# Antibody Fv mutations against a DUF1918 domain-containing protein

The target is a DUF1918 domain-containing protein from Actinomycetes.

Target sequence: MKAHVGDFLVVKGTTTDQHEQHAEIIGVRAEDGSPPYEVRWLGNGHEATVYPGTDALVVSAAEHAHAAERERH

Starting Fv, numbered sequentially along each chain: VH: EVQLVQSGAEVKKPGESLKISCKGSGYTFTDGLIGWVRQMPGKGLEWMGIIFPDDSDTRYSPSFQGQVTISADKSISTAYLQWSSLKASDTAMYYCARNGGNPYDITTYAYWGQGTLVTVSS VL: QSVLTQPPSVSGAPGQRVTISCTGSSSNIGRVLIVHWYQQLPGTAPKLLIYGKNNRASGVPDRFSGSKSGTSASLAITGLQSEDEADYYCQSLLRGNVFNVFGGGTKLTVL

The two are predicted to dock like this:
């Protein structure tokens, strides 16, 4: 997994009772773009350091804006 | 409600082995990580390491690498901290803690066990 | 001992404001400082107090707040009360690896 500052982390929820969770990547510690990442969760504005699991995807800001618009509708 | 319940206090002699436990309840155990924290008598908190129970991925502080073993048994929602040969300097309170709130958070310890006092003396 | 430096003690009278500092360096902490604060009442386990930017953990009164500037962070307690007498720890991630680090701790005395 590789990311840059300004990318987004998208974490899948279950289809029964949880929405996808989205975070902006605000910091990348490794030069090769590997985890961990400093993030800001969009749902609550909380900042945290995360090590993403297999259910998480990194997307660009442009891709995130497009996908997020579709999910809201 | 999330709870972490640790095993009882231990009184040991140098050279003995020990394995202490931290049982999680009120959540899906594999959805979080468990961290271990040492507090020597009258001293501050020291981060020892973490385990991701789903795949047993384990990360140690350099100060504790090779000194302890962190493990988990996800079938019984339990994490462990283990010494093969205790030293008097291992006398401390040991806490387990779980991340909270956000997925995959490795730094925010929202839930803490009650602690296990380990006393190592001749 | 710790790469996050806190004063060993602070004190204040009831009703006053106190601050507890937590200072790292760019060589130890990096450019993005995310600091969490823990309270440890005498004889009890630590509990999460403030996390991330300035988010209070569940049940924490709004007289507790956090702030950050550069590689320094502060915990502020206003309207100081006798039950605030405790040890306070900052915590962050060490630069260049995935290891957490706690500050050395600060004993708060209410006079």
């Amino acid at each position: 997994m590789k990311a840059h500052v300004g990318d987004f982390l998208v974490v899948k929820g279950t289809t029964t009772d949880q929405h996808e969770q989205h975070a902006e990547i605000i910091g990348v510690r490794a030069e090769d773009g590997s985890p961990p990442y400093e993030v800001r969760w969009l749902g609550n504005g909380h900042e945290a350091t995360v090590y993403p699991g297999t259910d998480a995807l990194v997307v660009s800001a442009a891709e995130h804006a497009h996908a997020a618009e579709r999910e809201r509708h | 409600e999330v709870q972490l319940v640790q095993s009882g206090a231990e009184v040991k002699k140098p050279g003995e082995s020990l394995k202490i436990s931290c049982k999680g309840s009120g959540y899906t155990f594999t959805d979080g990580l468990i961290g271990w924290v040492r507090q020597m008598p009258g001293k501050g908190l020291e981060w020892m390491g973490i385990i991701f129970p789903d795949d047993s991925d384990t990360r140690y502080s350099p100060s504790f690498q090779g000194q302890v073993t962190i493990s988990a048994d996800k079938s019984i929602s339990t994490a462990y901290l283990q010494w093969s040969s205790l030293k008097a300097s291992d006398t401390a309170m040991y806490y387990c803690a779980r991340n909270g709130g956000n997925p995959y958070d490795i730094t925010t310890y929202a839930y803490w066990g009650q602690g296990t006092l380990v006393t190592v003396s001749s | 001992q710790s790469v996050l430096t806190q004063p060993p003690s602070v004190s204040g009278a009831p009703g006053q404001r106190v601050t507890i500092s937590c200072t790292g360096s760019s060589s130890n902490i990096g450019r993005v400082l995310i600091v969490h604060w823990y309270q440890q009442l005498p004889g009890t386990a630590p509990k999460l107090l403030i996390y991330g930017k300035n988010n209070r953990a569940s049940g924490v009164p709004d007289r507790f707040s956090g702030s950050k500037s550069g590689t320094s962070a502060s915990l502020a307690i206003t309207g100081l009360q006798s039950e605030d007498e405790a040890d306070y720890y900052c915590q962050s991630l060490l630069r260049g690896n995935v290891f957490n680090v706690f500050g050395g701790g600060t004993k708060l005395t209410v006079l």

Every structure and binding outcome here is a prediction, with no measurement behind it.

## Heavy I to R at position 106

With heavy I to R at position 106, predicted affinity worsens relative to the start. This CDR-H3 isoleucine rests against target P36, T49 and Y51, and its backbone hydrogen-bonds to that of target T49. The arginine variant cannot be placed reliably, but a long, charged side chain probably suits this largely nonpolar patch poorly. The start remains the working design.

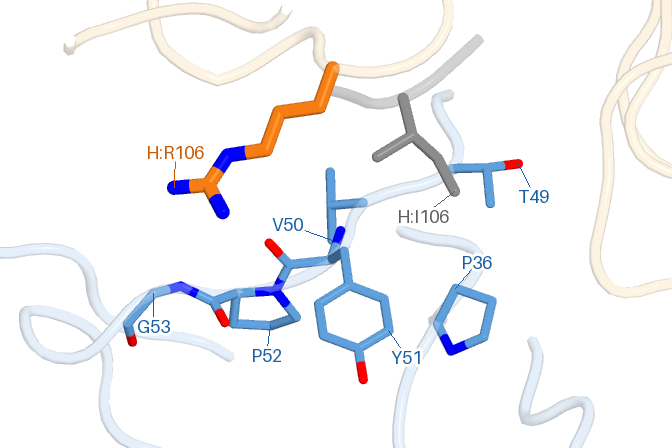
Heavy I to R at position 106, overlaid on the earlier pose, with the old side chain gray, the new one orange and target residues including P36, T49 and Y51 blue. Each close-up shows one of several predicted models, with close polar atoms joined by dashes; some don't hold up in repeat predictions, and the text doesn't count them.

## Light K to N at position 53

The variant with light K to N at position 53 has a far higher predicted affinity than the working design. The CDR-L2 lysine lies against target E47, which the asparagine only grazes. Elsewhere, heavy Y104 gains a hydrogen bond to target D55, heavy P103 loses contact with target V11, and light Y51 loses its hydrogen bond to target H46.

Lysine beside glutamate would normally look favorable, so these contacts don't readily explain the large gain. This becomes the working design.

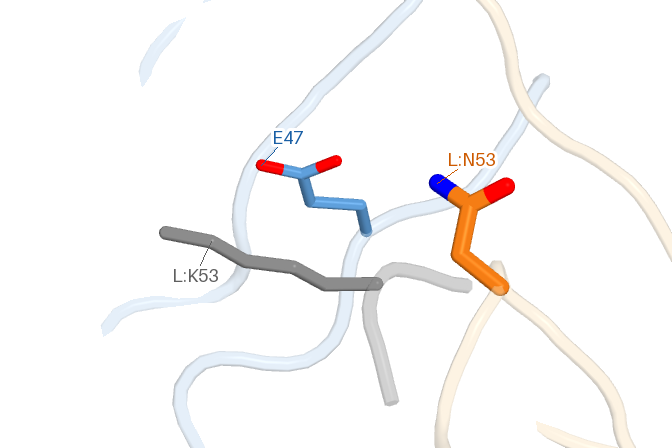
Light K to N at position 53, beside target E47.

## Heavy N to T at position 102, P to M at 103, Y to N at 104 and I to L at 106

Once these four CDR-H3 mutations are introduced, the modelled interaction weakens sharply. Beforehand, heavy N102 and P103 lean on target W41, and heavy I106 covers target P36, T49 and Y51. Heavy Y104 touches target V11, V50 through G53, and A56, with hydrogen bonds to target D55 and the target Y51 backbone.

No dependable pose emerges afterward. Losing the broad aromatic ring is a plausible cost, though the mutations can't be judged separately. None is kept.

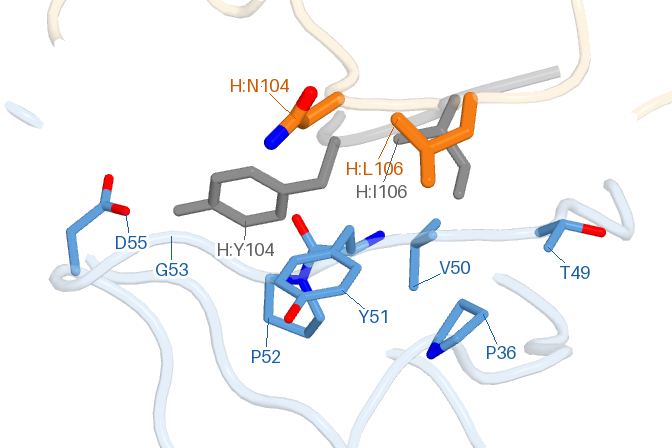
Heavy Y to N at position 104 and I to L at 106, overlaid on the earlier pose near target P36, Y51 and D55.

## Heavy P to I at position 103 and D to P at 105; light I to H at 34 and Y to L at 51

After these mutations, the binder is predicted to hold the target much more loosely. In the working design, heavy P103 meets target W41, and heavy D105 skims target A48 through V50. Light I34 sits against target E38, E47 and A48, and light Y51 against target H46.

The variant's placement is uncertain. Relocating a proline could reshape CDR-H3, and either light mutation could disturb packing. The working design stays.

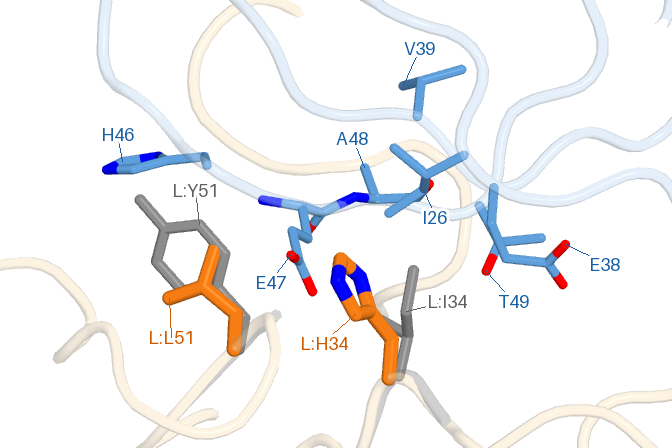
Light I to H at position 34 and Y to L at 51, overlaid on the earlier pose near target E38, H46 and E47.

## Light Y to R at position 51, R to Y at 95 and V to L at 98

There is reason to expect that these three mutations make binding stronger. Light R51, in the framework, keeps the contact with target H46 and adds a hydrogen bond to it. Light L98 rests on target Y51 as valine did, and light position 95 still only brushes target R29.

Heavy N102 also gains a hydrogen bond to target H46. Meanwhile, heavy I106 loses target P36, light V32 loses target I26, and light I29 loses a backbone hydrogen bond to target R29. The added polar contacts may outweigh those losses, but no mutation is isolated. All three carry forward.

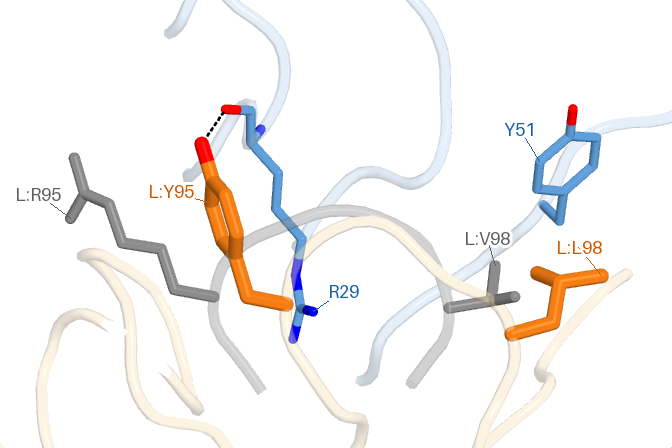
Light V to L at position 98 and R to Y at 95, with target R29 and Y51.

## Heavy T to F at position 108

With heavy T to F at position 108, the Fv is predicted to bind far less readily. The threonine makes only marginal contact with target A48, and the variant has no trustworthy pose. A bulky ring may crowd the interface or distort CDR-H3, so threonine stays.

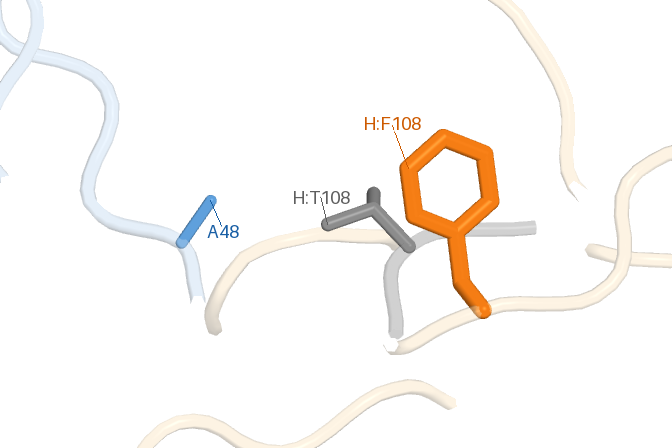
Heavy T to F at position 108, near target A48.

## Light R to G at position 31

Light R to G at position 31 lowers the computed affinity. Neither residue contacts the target consistently from this CDR-L1 site, and light V32 actually regains target I26. The contacts leave the decline unexplained, and the working design is unchanged.

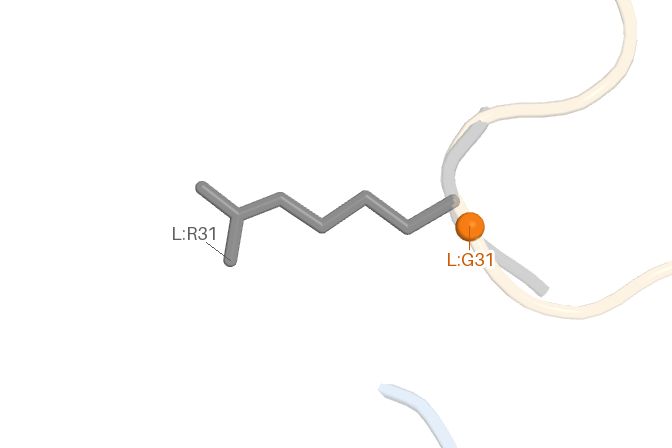
Light R to G at position 31, with no target residue close enough to draw.

## Heavy N to M at position 102

The variant with heavy N to M at position 102 has a lower predicted affinity than the working design. Asparagine lies against target W41 and hydrogen-bonds to target N44 and H46, while methionine preserves only the packing.

Light V32 picks up target I26, and light K68 forms a salt bridge with target E47, but these apparently don't make up for the amide's hydrogen bonds. Asparagine is retained.

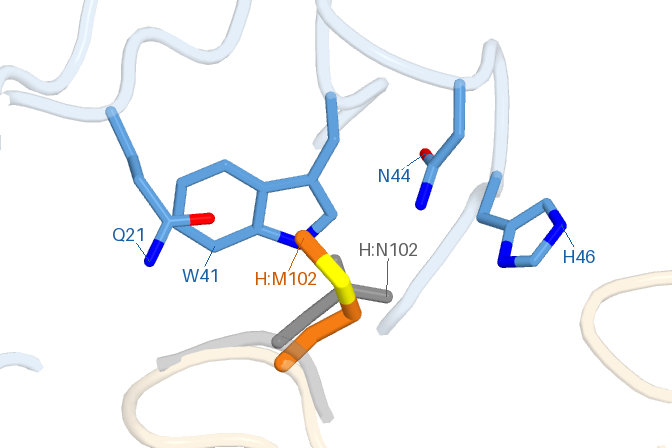
Heavy N to M at position 102, among target Q21, W41, N44 and H46.

## Heavy D to T at position 31 and P to V at 103; light I to N at 34

Once this trio is introduced, the predicted interaction weakens greatly. Heavy D31 has no stable target contact, but heavy P103 fits against target V11, Q21 and W41, and light I34 against target E38, E47 and A48.

The new contacts can't be assigned with confidence. Losing proline's rigidity or isoleucine's nonpolar bulk could each contribute. The set is dropped.

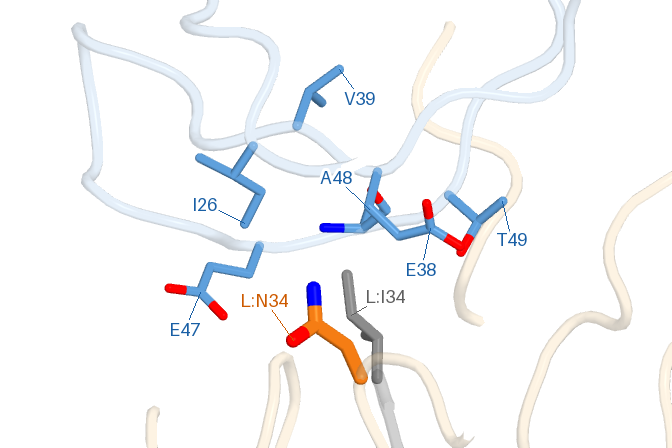
Light I to N at position 34, overlaid on the earlier pose near target E38, E47 and A48.

## Heavy Y to F at position 104; light G to F at 52, L to K at 94 and Y to L at 95

After these four mutations, the modelled grip on the target is far looser. In the working design, heavy Y104 contacts target V11 and Y51 through G53, and pairs with the target Y51 backbone. The light L94 backbone hydrogen-bonds to target R29, while light G52 and Y95 graze target E47 and R29, respectively.

No reliable pose results. It is tempting to blame the missing tyrosine hydroxyl, but replacing glycine with a large ring could matter as much. Nothing carries forward.

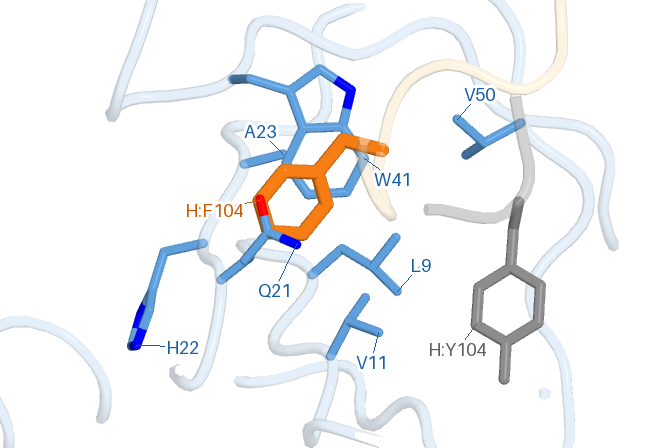
Heavy Y to F at position 104, overlaid on the earlier pose near target V11, W41 and V50.

## Heavy I to Q at position 106

Heavy I to Q at position 106 is expected to make binding much weaker. Isoleucine here lies along target T49, V50 and Y51 and pairs with the target T49 backbone; the variant's pose is unresolved. Since neutral glutamine and charged arginine both fare worse, the site probably prefers a hydrophobic side chain. Isoleucine stays.

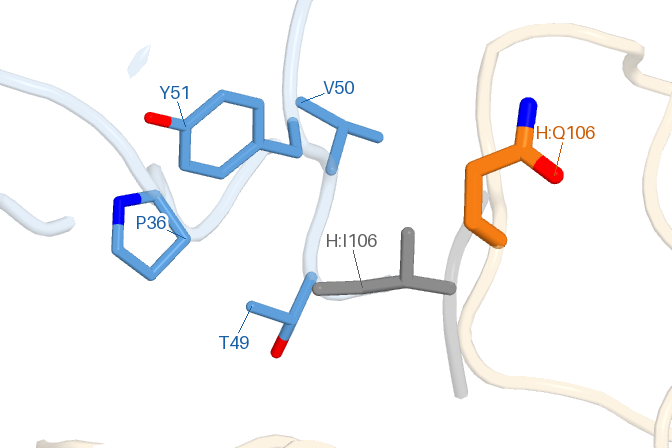
Heavy I to Q at position 106, overlaid on the earlier pose near target P36, T49, V50 and Y51.

## Heavy D to Y at position 31 and P to G at 103; light I to T at 34 and R to K at 51

With these mutations, the Fv is computed to bind much less readily. They alter heavy P103 against target V11, Q21 and W41, light I34 against target E38, E47 and A48, and light R51, which hydrogen-bonds to target H46. Heavy D31 has no regular target partner.

Without a dependable pose, a floppier CDR-H3 and reduced light-chain packing are only possible explanations. The working design stands.

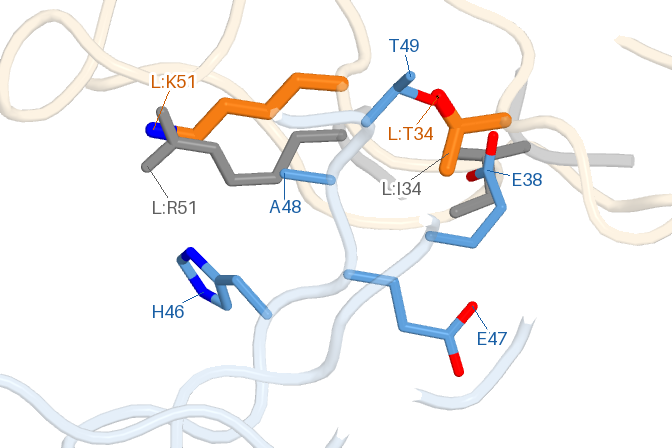
Light I to T at position 34 and R to K at 51, near target E38, H46, E47 and A48.

## Heavy D to S at position 105 and I to F at 106; light L to I at 93 and G to R at 96

This combination worsens predicted affinity by a wide margin. Heavy I106 normally lines target T49 through Y51. Light L93 contacts target R29, P36 and T49, with a backbone hydrogen bond to that arginine. Heavy D105 just reaches target A48 through V50, as light G96 does target R29.

The variant can't be positioned confidently. Both packing residues remain hydrophobic, so shape may matter, though the two charge changes could also be responsible. All four are discarded.

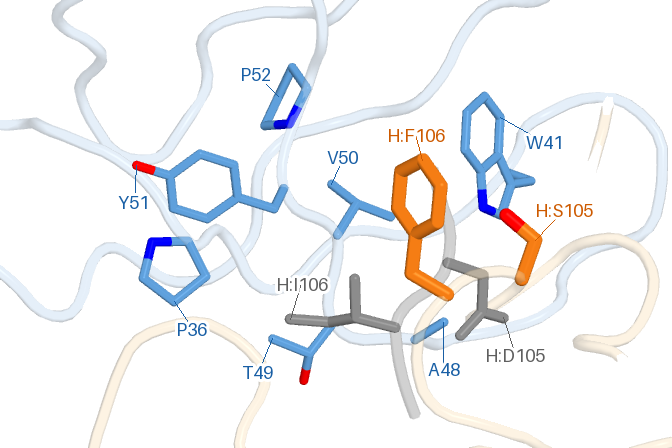
Heavy I to F at position 106 and D to S at 105, overlaid on the earlier pose near target P36, T49 and Y51.

## Heavy T to N at position 107

The variant with heavy T to N at position 107 has a far lower computed affinity. Threonine sits against target T49, which asparagine scarcely reaches. Heavy N102 also trades its hydrogen bonds to target N44 and H46 for one to target Q21, and heavy P103 loses contact with that glutamine. The branched threonine may therefore help position the whole loop, and it is retained.

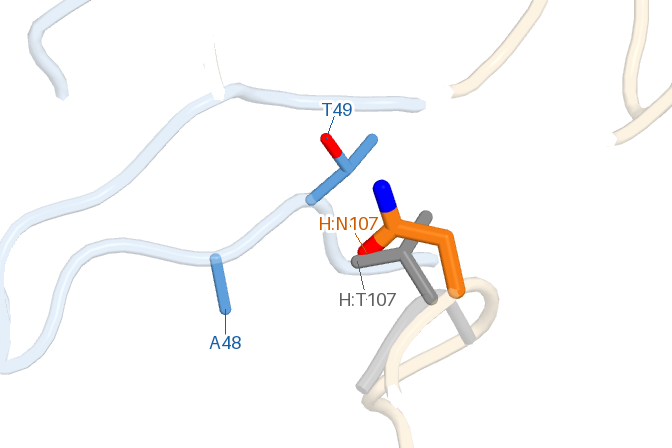
Heavy T to N at position 107, beside target A48 and T49.

## Light R to G at position 31, R to Y at 51, L to G at 94 and Y to D at 95

Once these four mutations are introduced, the predicted interaction strengthens. Light G31 brushes target V28, R29 and E38, where arginine had no lasting contact. The restored light Y51 touches target H46 without arginine's hydrogen bond. Light G94 keeps the backbone hydrogen bond to target R29, and light D95 remains at that residue's fringe.

Light G30 gains a backbone pairing with target V28, and heavy Y104 adds target V50 and A56, while heavy P103 loses target Q21. Glycine may let the light loops settle closer. However, light R to G at position 31 was unfavorable alone, so its companions either change its effect or outweigh it. This becomes the working design.

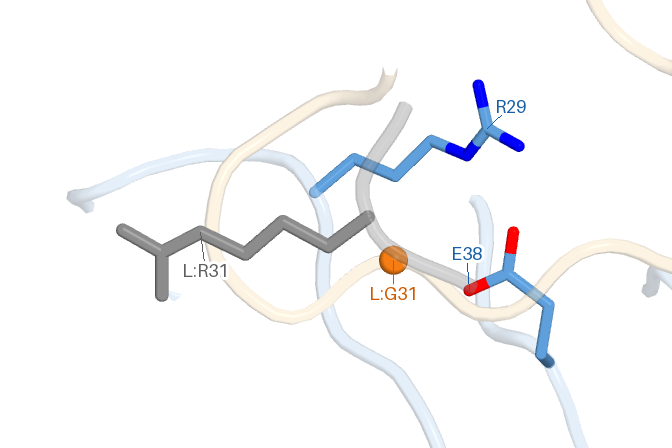
Light R to G at position 31, near target R29 and E38.

## Heavy P to A at position 103; light G to S at 31, N to G at 55 and L to R at 98

After these mutations, the binder is expected to hold on more loosely. Light S31 makes fuller contact with target R29 than glycine does, but the other sites give ground. Heavy A103 no longer holds target W41, light G55 loses the hydrogen bond and most contact with target H46, and light R98 loses leucine's packing against target P36 and Y51. Those losses plausibly dominate, and the set is not kept.

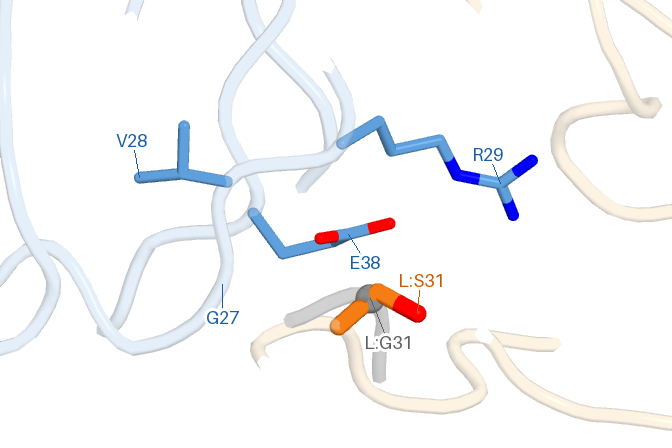
Light G to S at position 31, with target G27, V28, R29 and E38.

## Light N to T at position 28

Light N to T at position 28 is expected to leave binding about the same. Both small polar side chains rest against target R29, suggesting that either can supply this contact. The working design keeps asparagine.

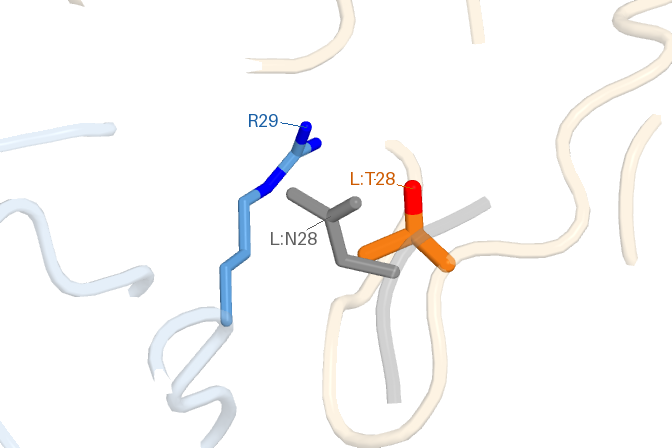
Light N to T at position 28, beside target R29.

## What this target wants from a binder

The best design overall is: VH: EVQLVQSGAEVKKPGESLKISCKGSGYTFTDGLIGWVRQMPGKGLEWMGIIFPDDSDTRYSPSFQGQVTISADKSISTAYLQWSSLKASDTAMYYCARNGGNPYDITTYAYWGQGTLVTVSS VL: QSVLTQPPSVSGAPGQRVTISCTGSSSNIGGVLIVHWYQQLPGTAPKLLIYGNNNRASGVPDRFSGSKSGTSASLAITGLQSEDEADYYCQSLGDGNLFNVFGGGTKLTVL

It has a confidently modelled interface and is predicted to bind far better than the start. Its net mutations are all in the light chain: R to G at position 31, K to N at 53, L to G at 94, R to D at 95 and V to L at 98.

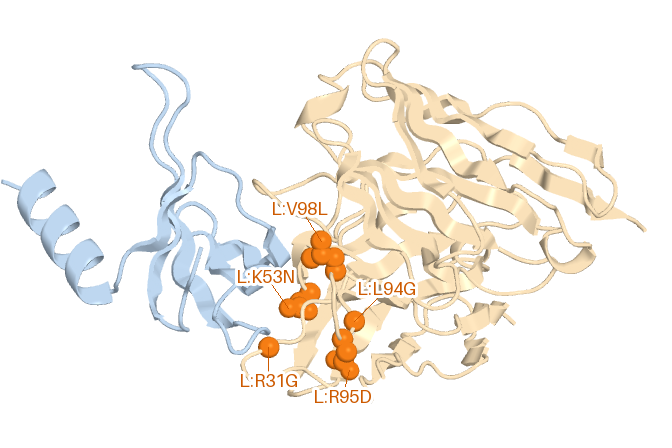
The whole final complex, with the target pale blue, the binder pale orange and side chains that differ from the start as orange spheres.

The predictions favor a CDR-H3 that pairs its backbone with target T49 and Y51. It carries a broad aromatic at heavy Y104, a branched hydrophobe at heavy I106 and compact threonines at heavy 107 and 108. Heavy N102 supplies a hydrogen-bonding amide near target N44 and joins heavy P103 against target W41.

On the light chain, they favor nonpolar packing from I34, L93 and L98, plus backbone hydrogen bonds to target V28 and R29. Light Y51 and N55 provide a ring and an amide for target H46. Asparagine at light 53 is the clearest single gain, and in the best design it hydrogen-bonds to target E47, which also forms a salt bridge with light K68.

The predictions disfavor polar or charged residues at heavy 106, methionine at heavy 102, asparagine at heavy 107 and a bulky ring at heavy 108. Every design replacing heavy P103, heavy Y104 or light I34 also fares worse, though always alongside other mutations, so their individual importance is less certain.